Engineer: The target is a DUF5674 family protein from Lachnospiraceae: MIILDHLYTKDELLAINEFPNGFVKGVVDVKKGCVALDADMHYQLADYLKAEQESKEEDMWGFNLWLENDEFEDILEYDSLINIHNNQVHGFPRGGMSIMDPGIEERATEVIKKWIQL

The starting design is an 86-residue minibinder: SKELDKAIEKFLKILRKEFEKEFGEKVDDEIYNRIKEEGMPHFREAFEKKLKKSGDIDKALFNLKTSMKDFVFYNALKYIKEKKAQ

Predicted structure:
């Protein structure tokens, strides 16, 4: 597990990812503006941000990176169980594992782009 | 679809065994069925979104299994802990 401390390129991320599919899980804190990557489960990354950055549950959203894809839209995927509860808290009681609020999704993407050059 | 539900149930059984091996805890049928019932609508929706994005059934299924792992493992840990606290 790592908290991103500089702008990472796709090649640097691929060097960290040991899986042949170039797949990595991430969690973004949309208020503190930090990102953690590389755990088996999104909730482990959320717990890591709580411990290391004092991140709050309601500010954290889960995503995946498909690093073998070429386009940003195909690389970044908002899909995590932790998003289910946060969608409910933010007024989407039937929201699933994606981010339902477009404003939150836009801000999450802005934070991710601060730390990851795709 | 009926084929999607069969694939999801296959993944649930695989993930149940993987959880038990990794955490050394049994996922009894009550906990397993609760995870399945709570998760099925989310897994179906996630698959449809992944298929629409990739256009590739095998890639969408692989991605779905990775998404399901989080749901299964987190909720298994949670429900086992709740049961022990009773």
């Amino acid at each position: 597990m790592i908290i991103l401390d500089h702008l990472y390129t796709k090649d640097e991320l691929l060097a960290i990812n040991e899986f042949p599919n170039g797949f990595v899980k991430g969690v973004v804190d949309v208020k503190k503006g930090c990102v953690a990557l590389d755990a088996d489960m999104h909730y482990q990354l959320a717990d890591y941000l709580k411990a290391e950055q004092e991140s709050k549950e309601e500010d954290m959203w889960g995503f995946n990176l498909w690093l073998e894809n070429d386009e940003f839209e195909d690389i970044l995927e908002y899909d995590s169980l932790i998003n289910i509860h946060n969608n409910q808290v933010h007024g989407f009681p039937r929201g699933g594992m994606s981010i339902m609020d477009p404003g939150i999704e836009e801000r999450a993407t802005e934070v991710i782009k601060k730390w990851i050059q795709l | 679809s009926k084929e999607l539900d069969k694939a999801i149930e296959k993944f649930l059984k695989i993930l149940r065994k993987e959880f038990e091996k990794e955490f050394g805890e049994k996922v009894d049928d009550e906990i397993y069925n609760r995870i399945k019932e709570e998760g099925m609508p989310h897994f179906r929706e996630a698959f449809e979104k992944k298929l629409k994005k990739s256009g590739d059934i095998d890639k969408a299924l692989f991605n779905l299994k990775t998404s399901m792992k989080d749901f299964v493992f987190y909720n298994a840990l949670k429900y086992i802990k709740e049961k022990k606290a009773q």

Where do they meet?

Analyst: The binder's second and third helices cover a site that mixes the target's greasy Met41, Trp66, Leu81 and Ile84 with its charged Lys25, Glu77 and Asp79. Every structure and outcome here is computed, with nothing measured in a lab.

Engineer: Could mutating the binder's Asn63 to Tyr cost it some grip?

Analyst: No, the predicted grip tightens. On helix 3, Asn63 rests against target Trp66. Tyrosine keeps that contact, reaches target Phe23 and hydrogen-bonds to target Asn64 and Asp79, so both ring and hydroxyl probably help. This variant becomes the template, the best design so far, on which further mutations are made.

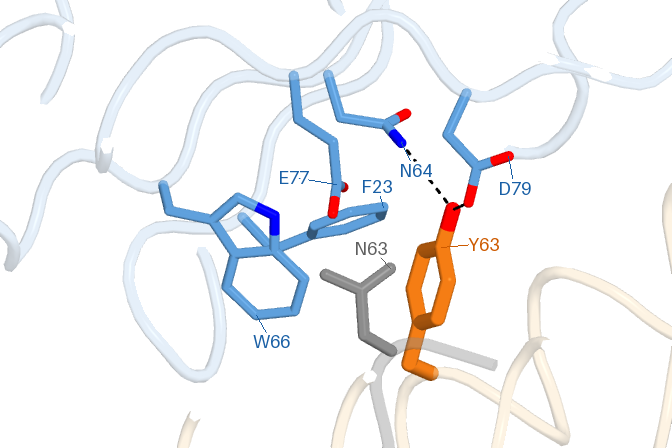
Asn63 to Tyr, with the old side chain gray, the new one orange, and target residues including Phe23, Asn64, Trp66 and Asp79 blue. Here and below, any dashes link polar atoms that lie close in one sampled model; only those that persist from model to model count as bonds in the text.

Engineer: Is Phe11 to Tyr expected to increase affinity?

Analyst: No, essentially no change is expected. Neither ring makes steady contact with the target from this helix 1 position, and the template stays.

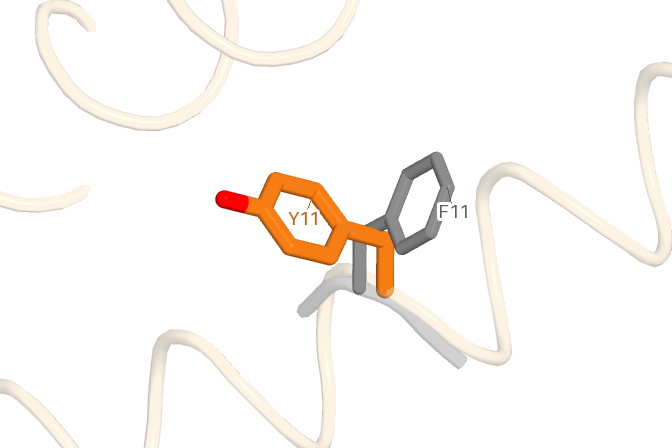
Phe11 to Tyr, with no target residue near enough to draw.

Engineer: True or false: Phe23 to Val, Lys50 to Arg and Asp70 to Leu together make a weaker binder.

Analyst: True, it is predicted to be far weaker and cannot be placed reliably. In the template, Asp70 pairs with target Lys25 and hydrogen-bonds to target His42, which leucine's side chain cannot do. That may explain it, though the other mutations could contribute.

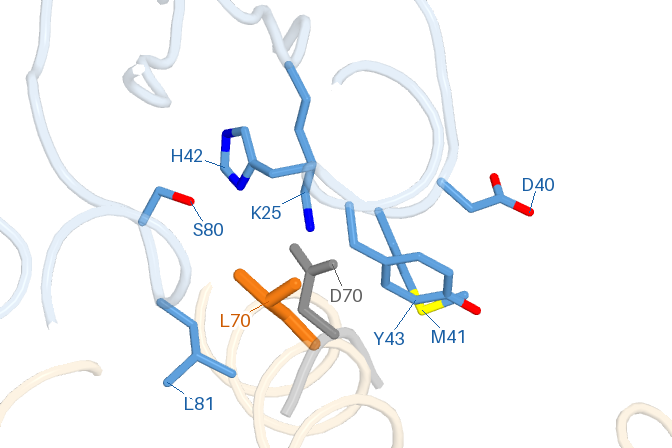
Asp70 to Leu beside target Lys25, Met41, His42 and Leu81.

Engineer: Will the target be bound less tightly after Tyr63 to Trp and Phe73 to Val?

Analyst: Yes, less tightly in the prediction. Tryptophan loses tyrosine's hydrogen bonds and its contact with target Trp66. Valine still touches target Met41, as Phe73 does. Position 63 looks the likelier cause, but it is not isolated.

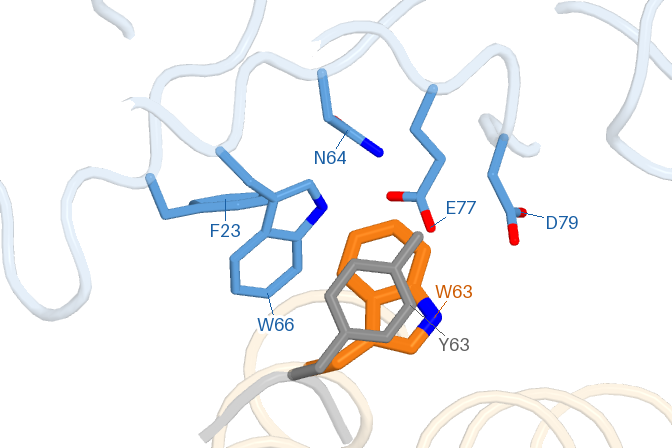
Tyr63 to Trp among target Phe23, Asn64, Trp66 and Asp79.

Engineer: Give me a call on Phe23 to Tyr, Ile57 to Pro and Tyr63 to Asn: keep, cut, or indifferent?

Analyst: Keep; predicted binding improves, making this the template. Binder position 23 only grazes target Tyr43 either way, and position 57 has no steady target contact. The restored Asn63 touches target Trp66 and hydrogen-bonds to target Asp79. These contacts do not explain the gain.

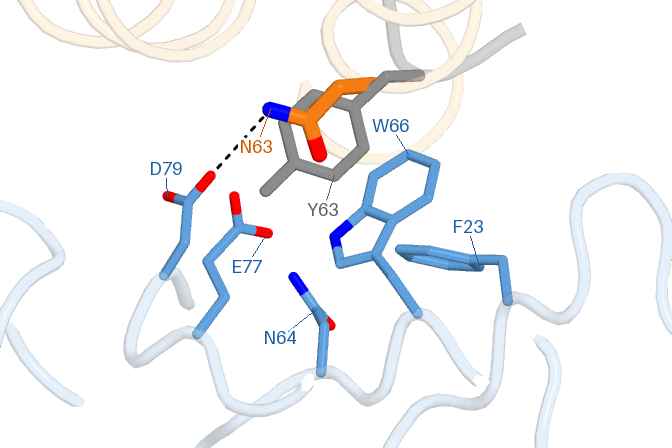
Tyr63 to Asn near target Phe23, Trp66 and Asp79.

Engineer: Could Lys50 to Glu with Thr66 to Ile cost some grip?

Analyst: Yes, the modelled grip loosens sharply, leaving no dependable pose. Lys50 pairs with target Glu77, which glutamate would probably repel. Isoleucine also lacks the hydroxyl that Thr66 offers target Lys25, so either mutation could be responsible.

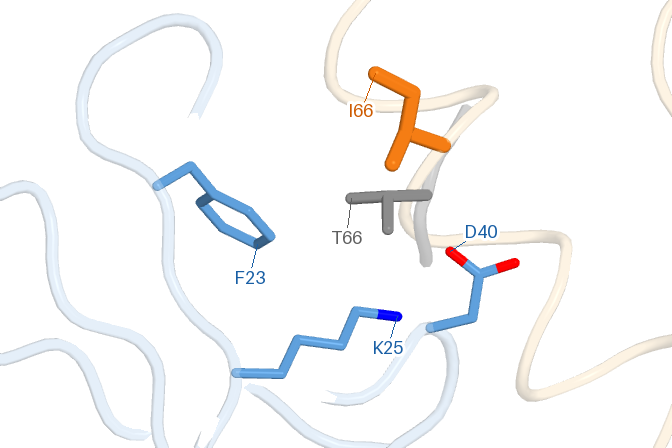
Thr66 to Ile, overlaid on the template's pose, near target Phe23, Lys25 and Asp40.

Engineer: Are Lys69 to Gln and Leu77 to Val expected to raise affinity?

Analyst: No, a large decrease is expected. Helix 3 loses Lys69's salt bridge to target Asp40 and its contact with target Met41, while the shorter valine no longer reaches target Tyr43. Both charge and reach may matter.

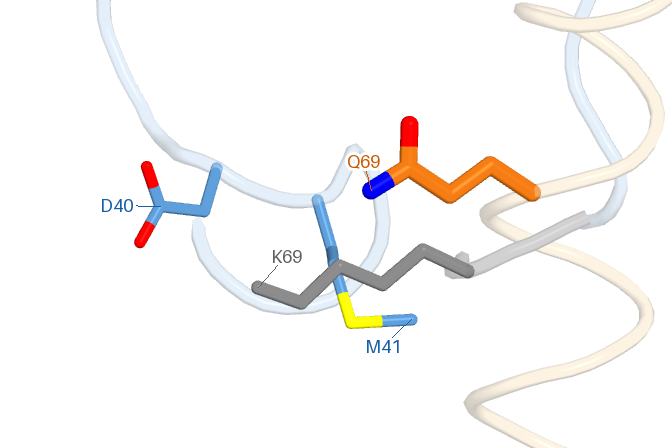
Lys69 to Gln beside target Asp40 and Met41.

Engineer: True or false: His42 to Asn, Lys53 to Arg and Phe71 to Met weaken the binder.

Analyst: True, computed binding is much weaker. The binder's His42 lies against target Ile84 and Met97, whereas asparagine merely brushes Ile84. Position 71 trades target Ile84 for Leu81. Arg53 adds hydrogen bonds to the target backbone, apparently without compensating.

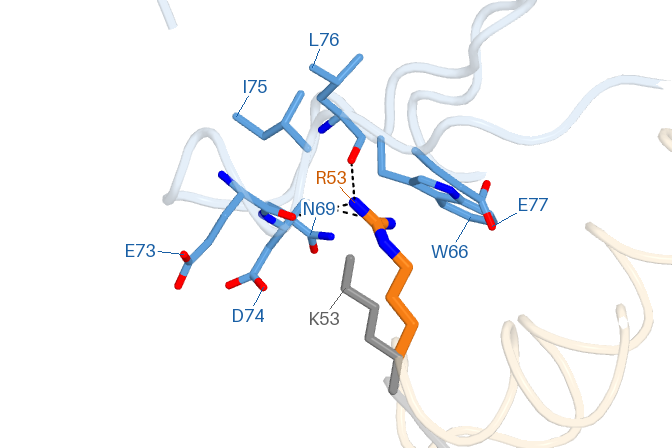
Lys53 to Arg near target Glu73, Asp74, Leu76 and Glu77.

Engineer: Will the target be held less tightly after Tyr23 to Ala and His42 to Tyr?

Analyst: Yes, a looser hold is predicted. Alanine gives up a faint contact with target Tyr43. Tyr42 keeps target Ile84 but exchanges Met97 for Gly96, possibly a poorer surface to lean on. The two effects cannot be separated.

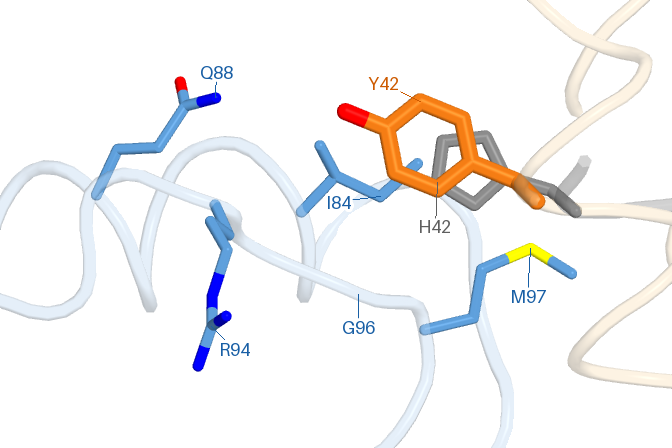
His42 to Tyr near target Ile84, Gly96 and Met97.

Engineer: Your call on His42 to Val alone: keep, cut, or indifferent?

Analyst: Cut; predicted binding worsens greatly. Valine touches target Met97 but misses Ile84, and binder Asn63 loses its hydrogen bond to target Asp79. I infer that position 42 does best spanning both hydrophobic residues.

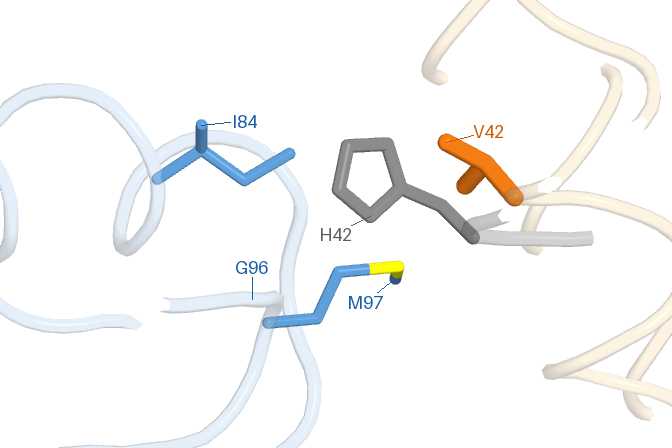
His42 to Val beside target Ile84, Gly96 and Met97.

Engineer: Could Phe11 to Tyr with Asn63 to Arg loosen the grip?

Analyst: No, the computed grip tightens, and this becomes the template. Arg63 stays against target Trp66 and replaces the hydrogen bond to target Asp79 with a salt bridge to Glu77 and a bond to Asp74's backbone. The pose shifts, bringing binder Phe43 and Glu45 into contact with target Met97. Arginine plausibly suits this acidic patch, and Tyr11 alone is neutral on an earlier template, but neither is isolated here.

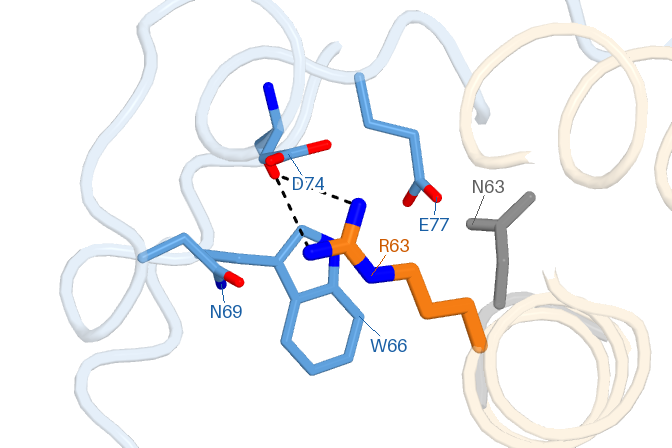
Asn63 to Arg, with the old binder overlaid on the new pose, near target Trp66, Asp74 and Glu77.

Engineer: Should we expect higher affinity from Glu45 to Phe, Ala46 to Arg and Asp70 to Trp?

Analyst: No, a steep drop is expected, with no trustworthy pose. Glu45 hydrogen-bonds to target Met97 and Ser98, and Asp70 pairs with target Lys25. Replacing both acids with rings while enlarging Ala46 probably removes polar contacts and crowds the interface.

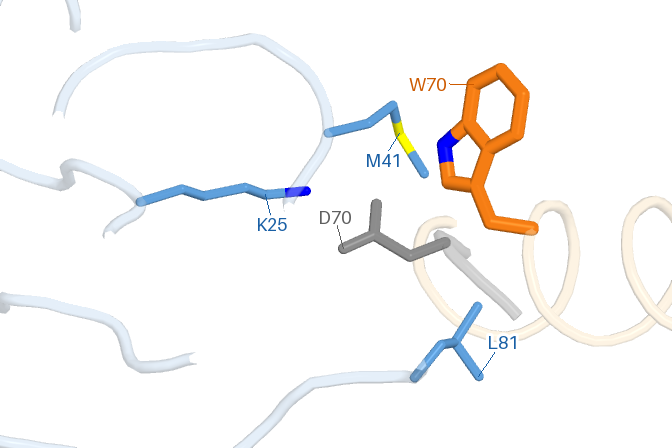
Asp70 to Trp near target Lys25, Met41 and Leu81.

Engineer: True or false: Ala46 to Val with Arg63 to Asp gives a weaker binder.

Analyst: True, far weaker by prediction, and its placement is uncertain. Aspartate would put negative charge near target Asp74 and Glu77, arginine's partners. Repulsion is plausible, but valine may also matter.

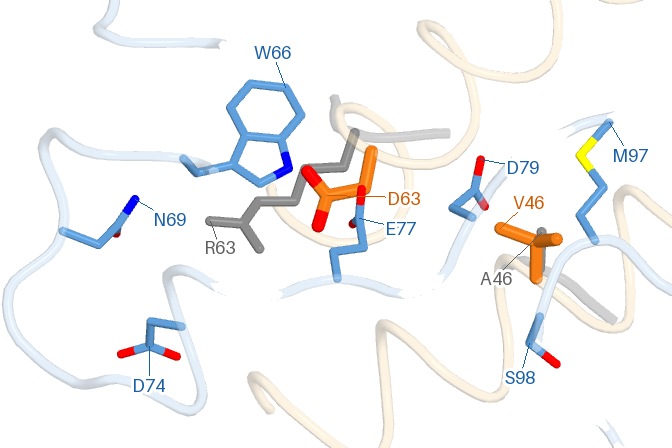
Arg63 to Asp and Ala46 to Val, overlaid on the template's pose, near target Asp74, Glu77, Asp79 and Met97.

Engineer: Will the target be bound less tightly after Ala46 to Val alone?

Analyst: Yes, much less tightly as modelled. Ala46, on helix 2, just skims target Asp79 and Met97. With valine the pose moves, parting binder His42 from target Ile84 and binder Phe43 from target Met97. There seems to be little room for a branched side chain.

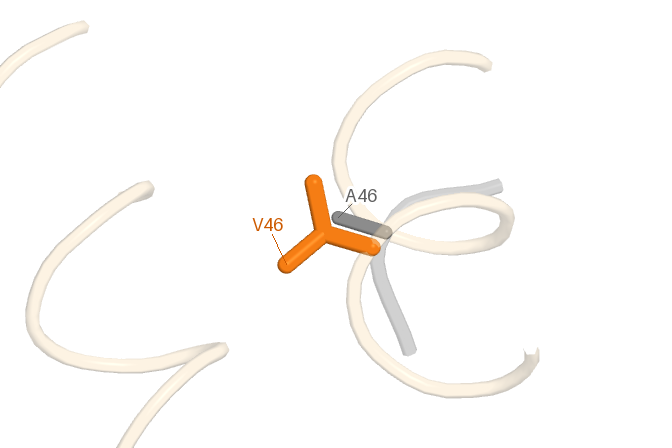
Ala46 to Val, with the old binder overlaid on the new pose and no target residue near enough to draw.

Engineer: Keep, cut, or indifferent on His42 to Tyr, Lys50 to Gln and Arg63 to Asn?

Analyst: Cut; computed binding is far worse. In a shifted pose, Gln50 and Asn63 touch target Trp66, but the salt bridges to target Glu77 and Asp79 are gone. Tyr42 retains only target Met97. Any of these losses could contribute.

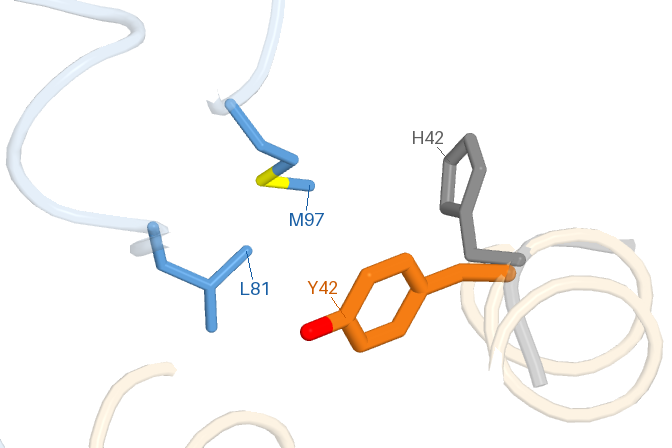
His42 to Tyr, with the old binder overlaid on the new pose, near target Leu81 and Met97.

Engineer: Could His42 to Val with Phe43 to Ile cost some grip?

Analyst: No, the predicted grip stays about the same, so the template stands. Position 43 loses target Met97, but Val42 now touches both target Ile84 and Met97. That may be why valine is tolerated here, whether through the different template or the neighbouring isoleucine.

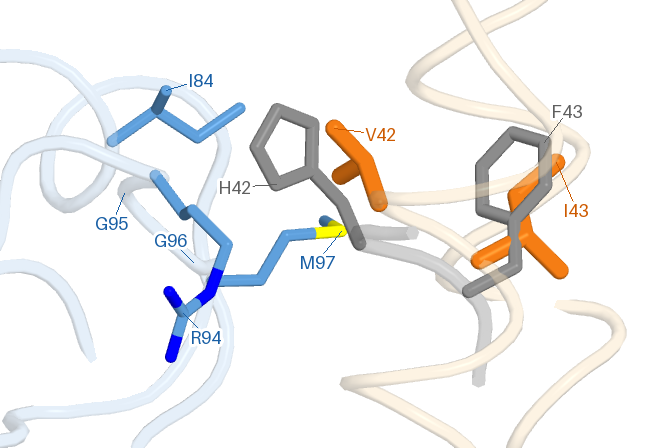
His42 to Val and Phe43 to Ile near target Ile84, Gly95, Gly96 and Met97.

Engineer: Which design comes out best?

Analyst: The one carrying Phe11 to Tyr, Phe23 to Tyr, Ile57 to Pro and Asn63 to Arg. Its interface is confidently modelled, and it is predicted to bind far better than the start: SKELDKAIEKYLKILRKEFEKEYGEKVDDEIYNRIKEEGMPHFREAFEKKLKKSGDPDKALFRLKTSMKDFVFYNALKYIKEKKAQ

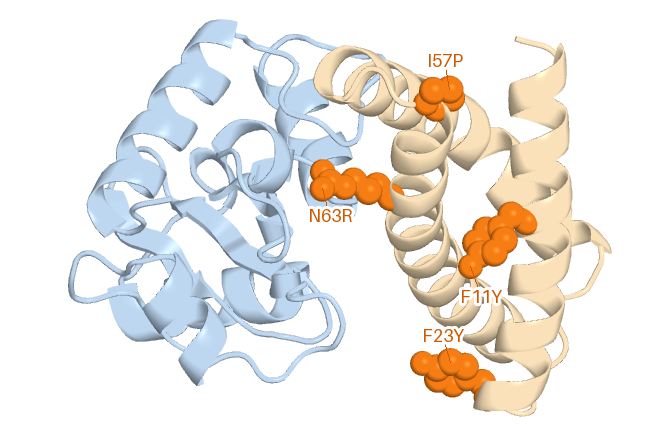
The final complex, with the target pale blue, the binder pale orange and side chains that differ from the start as orange spheres.

Engineer: What does this target want from a binder?

Analyst: The predictions favor matched charges: binder Lys50 and Arg63 at the target's acidic patch around Glu77, and binder Asp70 opposite target Lys25. Position 63 should also rest on target Trp66, as tyrosine and asparagine can too. They favor a residue at 42 spanning target Ile84 and Met97, a small alanine at 46, and hydrophobic cover from binder Phe71 and Tyr74 over target Ile84, Tyr43 and Leu81, though Tyr74 is never varied.

They argue against added bulk at 46. Less certainly, because these mutations come in groups, they also disfavor acids at 50 or 63, greasy replacements at 45, 66 or 70, and giving up Lys69 and Leu77.